# Nanobody mutations against D-ribose pyranase

The target is D-ribose pyranase from Bacillus licheniformis.

Target sequence: MKKHGILNSHIAKLLADLGHTDTIVIADAGLPVPPGVPKIDLALTLGTPGFREVTKLIADEMVVEKVTAAQEIESVNPGQAAFLKAEFSNQKIDYIPHEAFKKATSQAKAVIRTGEATPYANCILHAGVIF

Starting nanobody, numbered sequentially along the chain: EVKLVESGGGLVQPGGSLRLSCAASGFTFRLADMAWYRQTPGKQRDLVADITINGKPYYGDSVKGRFTISRDNTKNTVYLQMNSLKPEDTAVYYCTAIGFIFGDGYKPWKSWGQGTQVTVSS

All structures and binding effects described here are computed predictions rather than measurements.

## K110H

In the starting design, the first reference, K110 of CDR3 lies against target V76 and hydrogen-bonds to the backbone of S75 and V76. With K110H, predicted engagement with the target intensifies, and this mutant becomes the reference. H110 keeps the V76 contact without either hydrogen bond, so shedding lysine's charge or length may be worth more than those bonds.

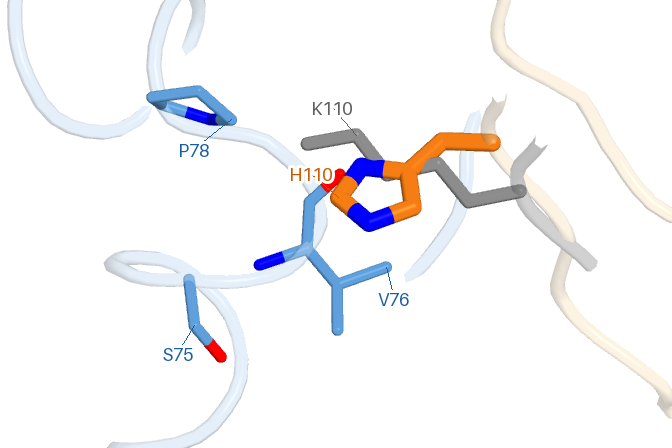
K110H is shown with the old side chain in gray, the new one in orange, and target S75, V76 and P78 in blue. Each close-up shows one of several predicted models, with close polar atoms joined by dashes; the text counts only contacts that most of the models share.

## F100M/Y106F

In CDR3, F100 rests on target A117, T118 and P119, while Y106 touches target G30 and hydrogen-bonds to D28 and the Y120 backbone. Under F100M/Y106F, interaction is expected to be essentially unaffected, and the reference stays. M100 retains T118 and P119, and F106, lacking the hydroxyl, moves to target H98 and K102. The tyrosine's hydrogen bonds appear dispensable.

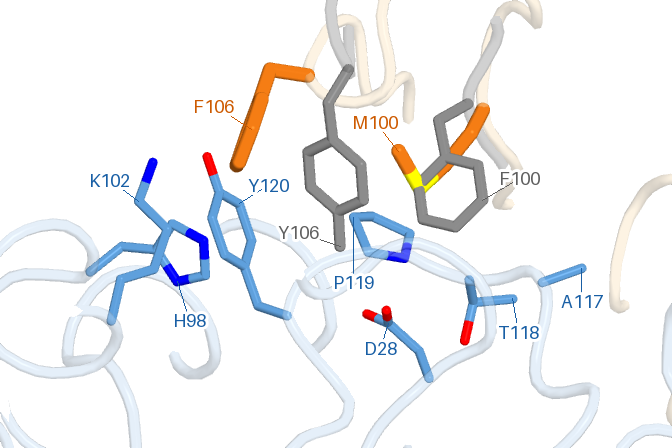
F100M/Y106F is shown with target D28, H98, K102 and A117 to Y120.

## D33T/F100M/Y106F/H110Y

The same CDR3 pair is joined by mutations at H110, which touches target V76, and at D33 of CDR1, which touches target T118 near the acidic E116. This mutant is predicted to be better able to bind, and all four mutations carry forward.

T33 only grazes target T118, M100 covers T118 and P119, F106 meets A29 and G30, and Y110 stays on V76. Relief of the repulsion from E116 is a plausible reason, but D33T cannot be separated from H110Y or from a combined effect.

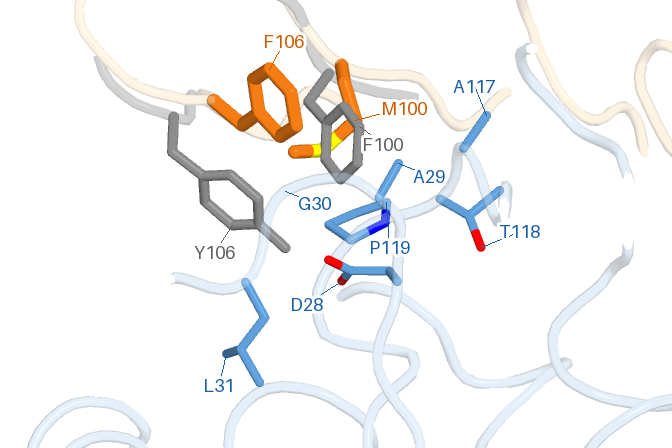
The F100M/Y106F pair is shown with target D28 to L31 and A117 to P119.

## Y58W

Y58 of CDR2 lies against target R52 and F83, both in helices. The Y58W mutant shows poorer predicted binding and is dropped. W58 keeps R52 but loses F83, suggesting that the larger ring cannot fit against both.

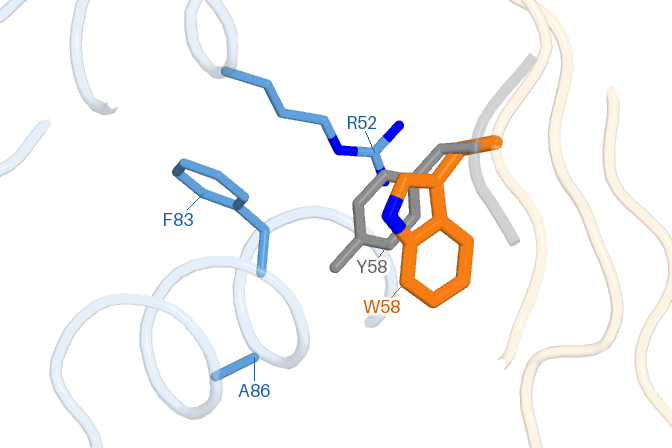
Y58W is shown with target R52, F83 and A86.

## L31E/T33N/N54L/Y110F

In CDR1, L31 and T33 brush target L46 and T118, respectively. N54 of CDR2 hydrogen-bonds to target T48 and the G47 backbone, and binder Y110 touches target V76. With all four mutated, predicted engagement fades sharply, so the reference stays.

E31 has no lasting contact, N33 meets target T118, and F110 shifts to P78. Leucine's side chain cannot make the hydrogen bonds of N54, and its neighbour I53 also leaves target L46 and G47. This loosening of CDR2 may explain the loss, though no mutation is tested alone.

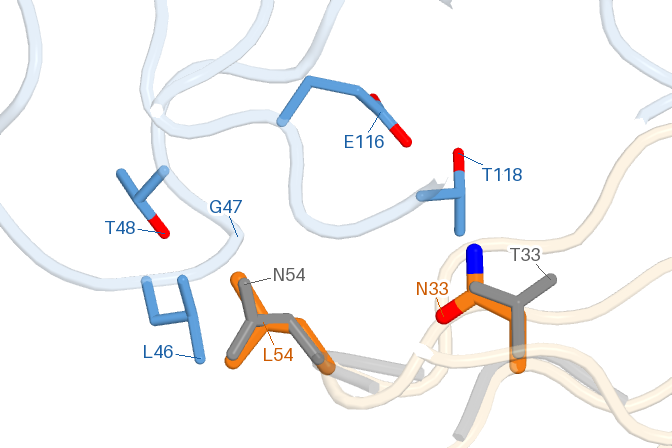
T33N and N54L are shown with target L46, G47, T48, E116 and T118.

## F102L/F106W

In CDR3, F102 contacts target L46, and F106 contacts target A29 and G30. Under F102L/F106W, modelled interaction is about the same, and neither mutation is kept. Neither new side chain holds a steady contact, and binder P108 loses target Y120, so these contacts may contribute little.

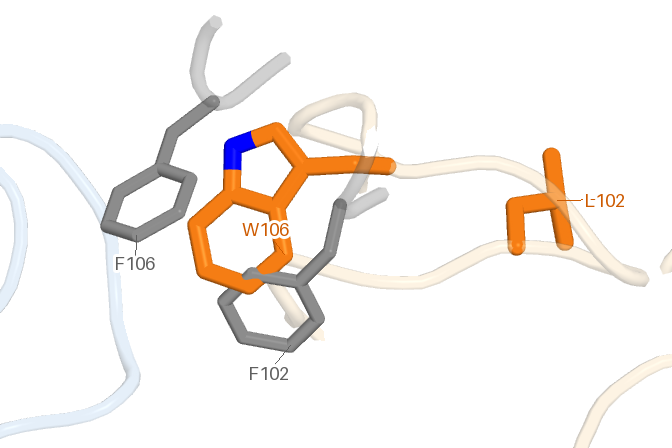
F102L/F106W is shown with the old binder laid onto the new pose and no target residue close enough to draw.

## I98V/F102I

I98 of CDR3 reaches target V76, N77 and P119, while binder F102 sits on target L46. This mutant is predicted to be slightly less able to bind and is set aside. The shorter V98 contacts T118 and P119, I102 only skims L46, and binder I53 loses target G47. Looser packing around L46 and G47 could account for the small cost.

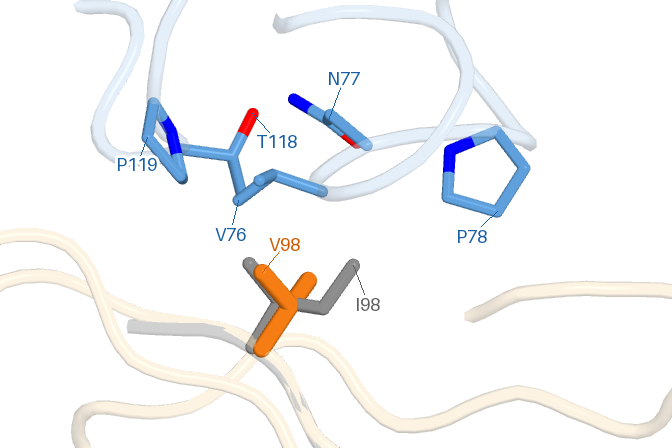
I98V from the double mutant is shown with target V76, N77, P78, T118 and P119.

## I98V

Here binder I98, on target V76, N77 and P119, is mutated alone. The mutant shows essentially unchanged predicted binding, and the reference keeps I98. V98 again trades V76 and N77 for T118, apparently an even exchange. The preceding small loss therefore seems to come from F102I or from the pairing.

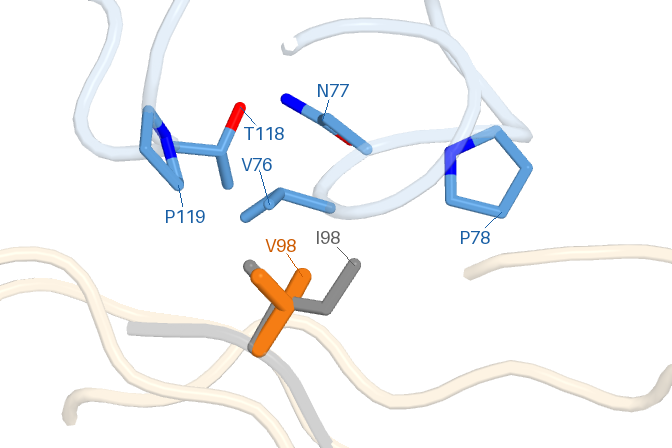
I98V is shown with target V76, N77, P78, T118 and P119.

## G99M

G99 of CDR3 makes only glancing contact with target A117 and P119. With G99M, predicted engagement remains steady, and glycine stays. M99 touches those residues just as lightly, so its side chain seems to find nothing to fill. Elsewhere, binder I98 gains target T118, while CDR2 loses contacts with G47 and F83.

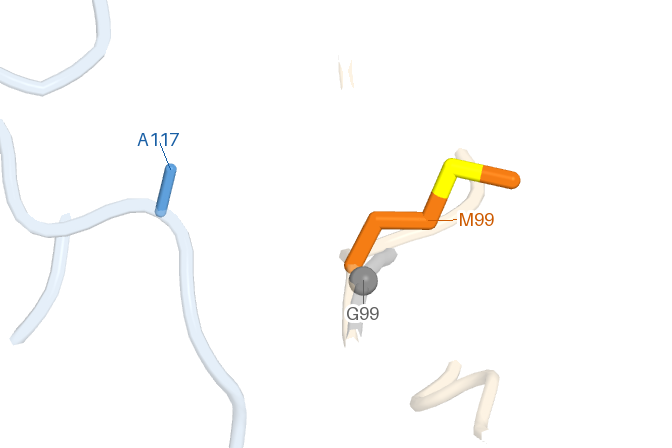
G99M is shown with target A117.

## Y110K

This mutation restores the starting lysine where binder Y110 rests on target V76. Interaction is expected to be strongly disfavoured, and the reference stays. The mutant cannot be placed reliably on the target, so contacts offer no explanation. The result does agree with K110H that lysine suits this position poorly.

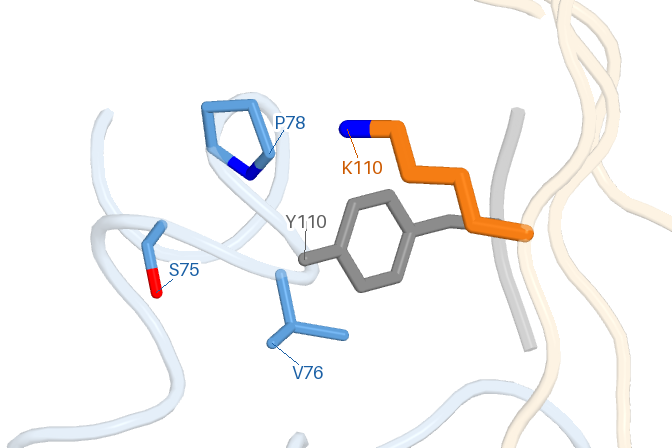
Y110K is shown with target S75, V76 and P78.

## G99K

Binder G99, lightly touching target A117 and P119, now takes a positive charge. The mutant is predicted to be about as able to bind and is not kept. K99 stays marginal to the interface. Binder M100 gains target D28 and a backbone hydrogen bond with A117, perhaps offsetting the loss of binder F106's packing and the bond from N54 to target G47.

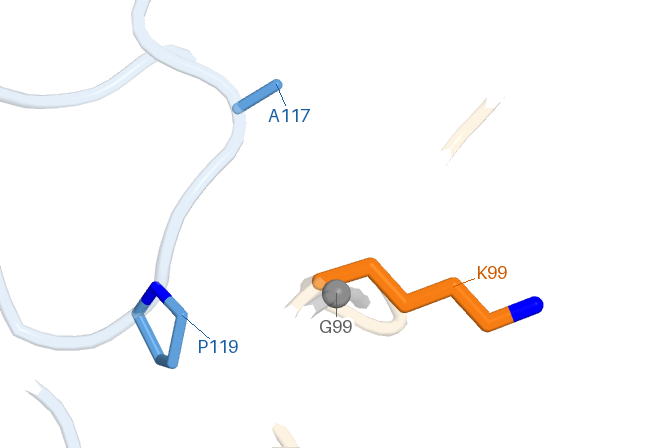
G99K is shown with target A117 and P119.

## Y110G

Y110G removes the binder side chain that lies on target V76. The mutant shows about the same predicted binding, and tyrosine stays. G110 has no steady contact, and several other CDR3 contacts lapse. The ring thus seems unnecessary, and avoiding lysine here may matter more than covering V76.

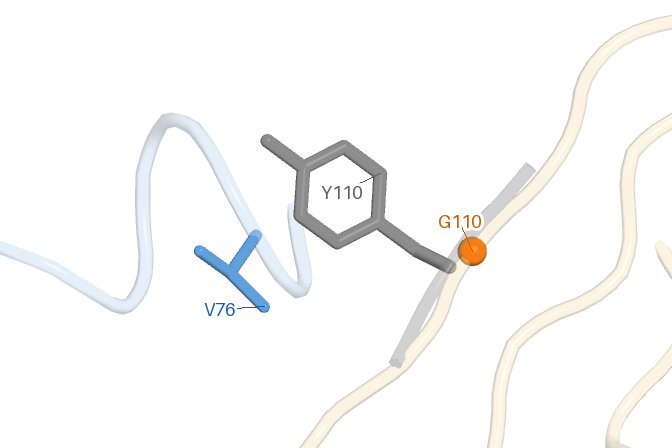
Y110G is shown with target V76.

## G99F/P108Y

In CDR3, G99 grazes target A117 and P119, and P108 sits against target P119 and Y120. With G99F/P108Y, predicted engagement fades, and both mutations are dropped. F99 only brushes A117, while Y108 keeps proline's partners and adds target V76. Contacts elsewhere are both gained and lost, giving no clear explanation. Replacing a glycine and a proline with bulky rings may disturb the loop's shape.

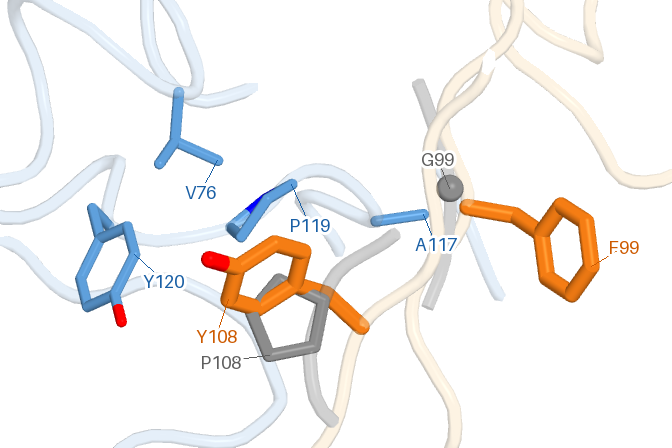
G99F/P108Y is shown with target V76, A117, P119 and Y120.

## I101D/F102I

I101 of CDR3 has no steady target contact, and its neighbour F102 rests on target L46. Under I101D/F102I, interaction is expected to be favoured, and this mutant becomes the reference. D101 also lacks a steady contact, I102 keeps L46, and binder M100 gains target D28. F102I brought no benefit alongside I98V, which hints at an effect of D101 on charge or loop shape, but I101D is not tested alone.

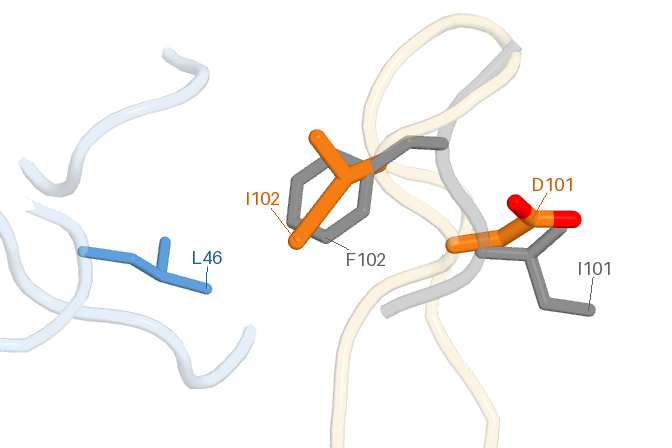
I101D/F102I is shown with target L46.

## I98V/G103D

Binder I98 touches target V76, N77 and P119, while G103, also in CDR3, has no lasting contact. This mutant is predicted to be slightly better able to bind, and both mutations carry forward. V98 settles on target T118 and P119, and D103 finds no steady partner. I98V alone was neutral in an earlier reference, so D103 may help indirectly, but the contacts do not show how.

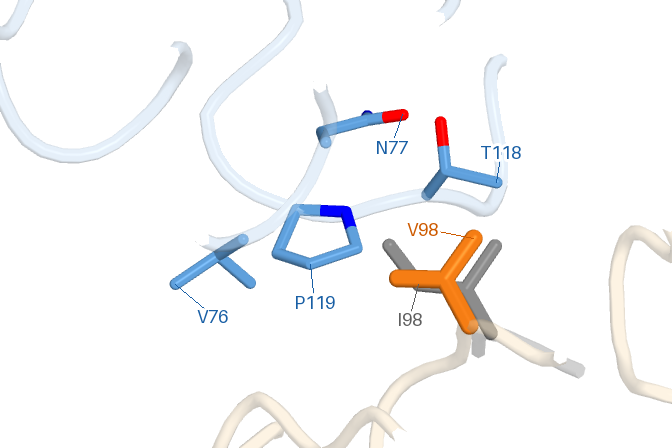
I98V is shown with target V76, N77, T118 and P119.

## M100F/D101I/W109L/Y110D

Of these CDR3 residues, M100 lies along target A117 to P119 and Y110 touches target V76, whereas D101 and W109 have no steady contact. The mutant shows much poorer predicted binding and is dropped.

The pose shifts, with I101 taking over target D28 and A117 to P119, and F100 only skimming A117 and P119. L109 and D110 hold no steady contact, and binder P108 leaves target P119 and Y120. A new salt bridge from binder D104 to target K102 apparently cannot offset the rearrangement, which no single mutation can be blamed for.

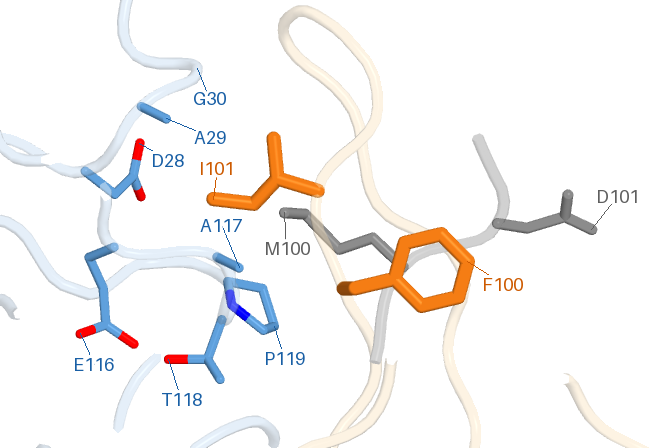
M100F and D101I are shown with target D28 to G30 and E116 to P119, with the old binder laid onto the new pose.

## T52D

T52 of CDR2 has no steady contact with the target. With T52D, predicted engagement intensifies, and this mutant becomes the reference. D52 has no steady contact either, so direct interactions do not explain the gain. Nearby binder D50 forms a salt bridge with target R52, and a second acid might add longer-range attraction.

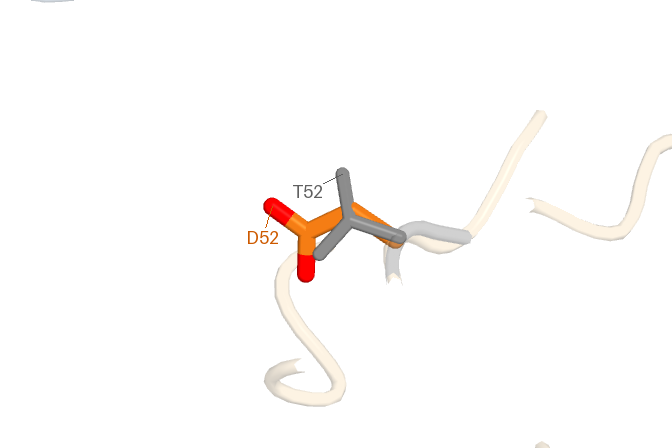
T52D is shown with no target residue close enough to draw.

## Y110N

Binder Y110, on target V76, becomes a small neutral amide. Under Y110N, interaction is expected to be essentially unaffected, and the reference keeps tyrosine. N110 touches V76 and hydrogen-bonds to the target backbone at S75 and V76, while binder T33 and M100 lose some contacts. The starting lysine made the same bonds, which suggests that its charge or length is the liability.

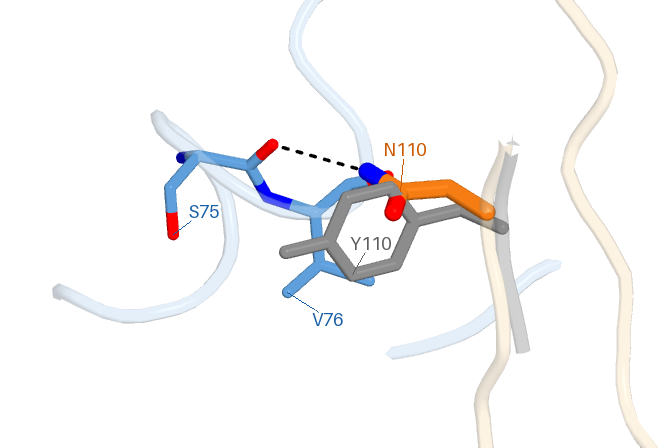
Y110N is shown with target S75 and V76.

## D33T/T52D/I98V/F100M/I101D/F102I/G103D/Y106F/K110Y

The best design overall is the reference reached with T52D. It is predicted to bind far better than the starting nanobody, and its interface is modelled with confidence.

Final sequence: EVKLVESGGGLVQPGGSLRLSCAASGFTFRLATMAWYRQTPGKQRDLVADIDINGKPYYGDSVKGRFTISRDNTKNTVYLQMNSLKPEDTAVYYCTAVGMDIDDGFKPWYSWGQGTQVTVSS

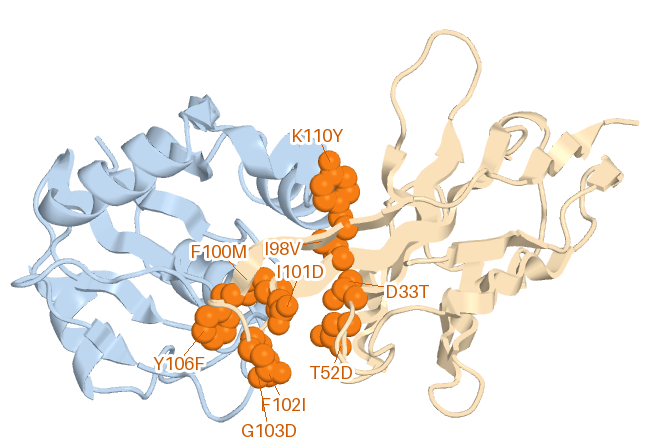
The final complex is shown with the target in pale blue, the binder in pale orange, and side chains that differ from the start as orange spheres.

## What the predictions favour

The predictions favour a mostly nonpolar CDR3 face against the target's A117 to Y120 loop. It is made of valine or isoleucine at binder position 98, methionine at 100 (phenylalanine also serves in early designs) and proline at 108. Binder I102 and F106 add contacts with target L46, A29 and G30 that seem less essential. Neutral T33 is part of an improved combination and avoids placing an acid beside target E116.

In CDR2, the favoured design keeps D50 paired with target R52, I53 on L46 and G47, and N54 hydrogen-bonded to G47 and T48. Binder Y58 spans target R52 and F83, and framework Y37 and L47 cover target P78 and G79. Aspartate improves predicted binding at binder position 52 without a steady contact, and it appears in improved pairs at 101 and 103.

Binder position 110 accepts tyrosine, asparagine or glycine, and position 99 gains nothing from methionine or lysine. The clearest things to avoid are lysine at 110 and tryptophan at 58. The predictions also disfavour the combinations that remove N54's hydrogen bonds, put large rings at both 99 and 108, or displace residue 100 from its target loop.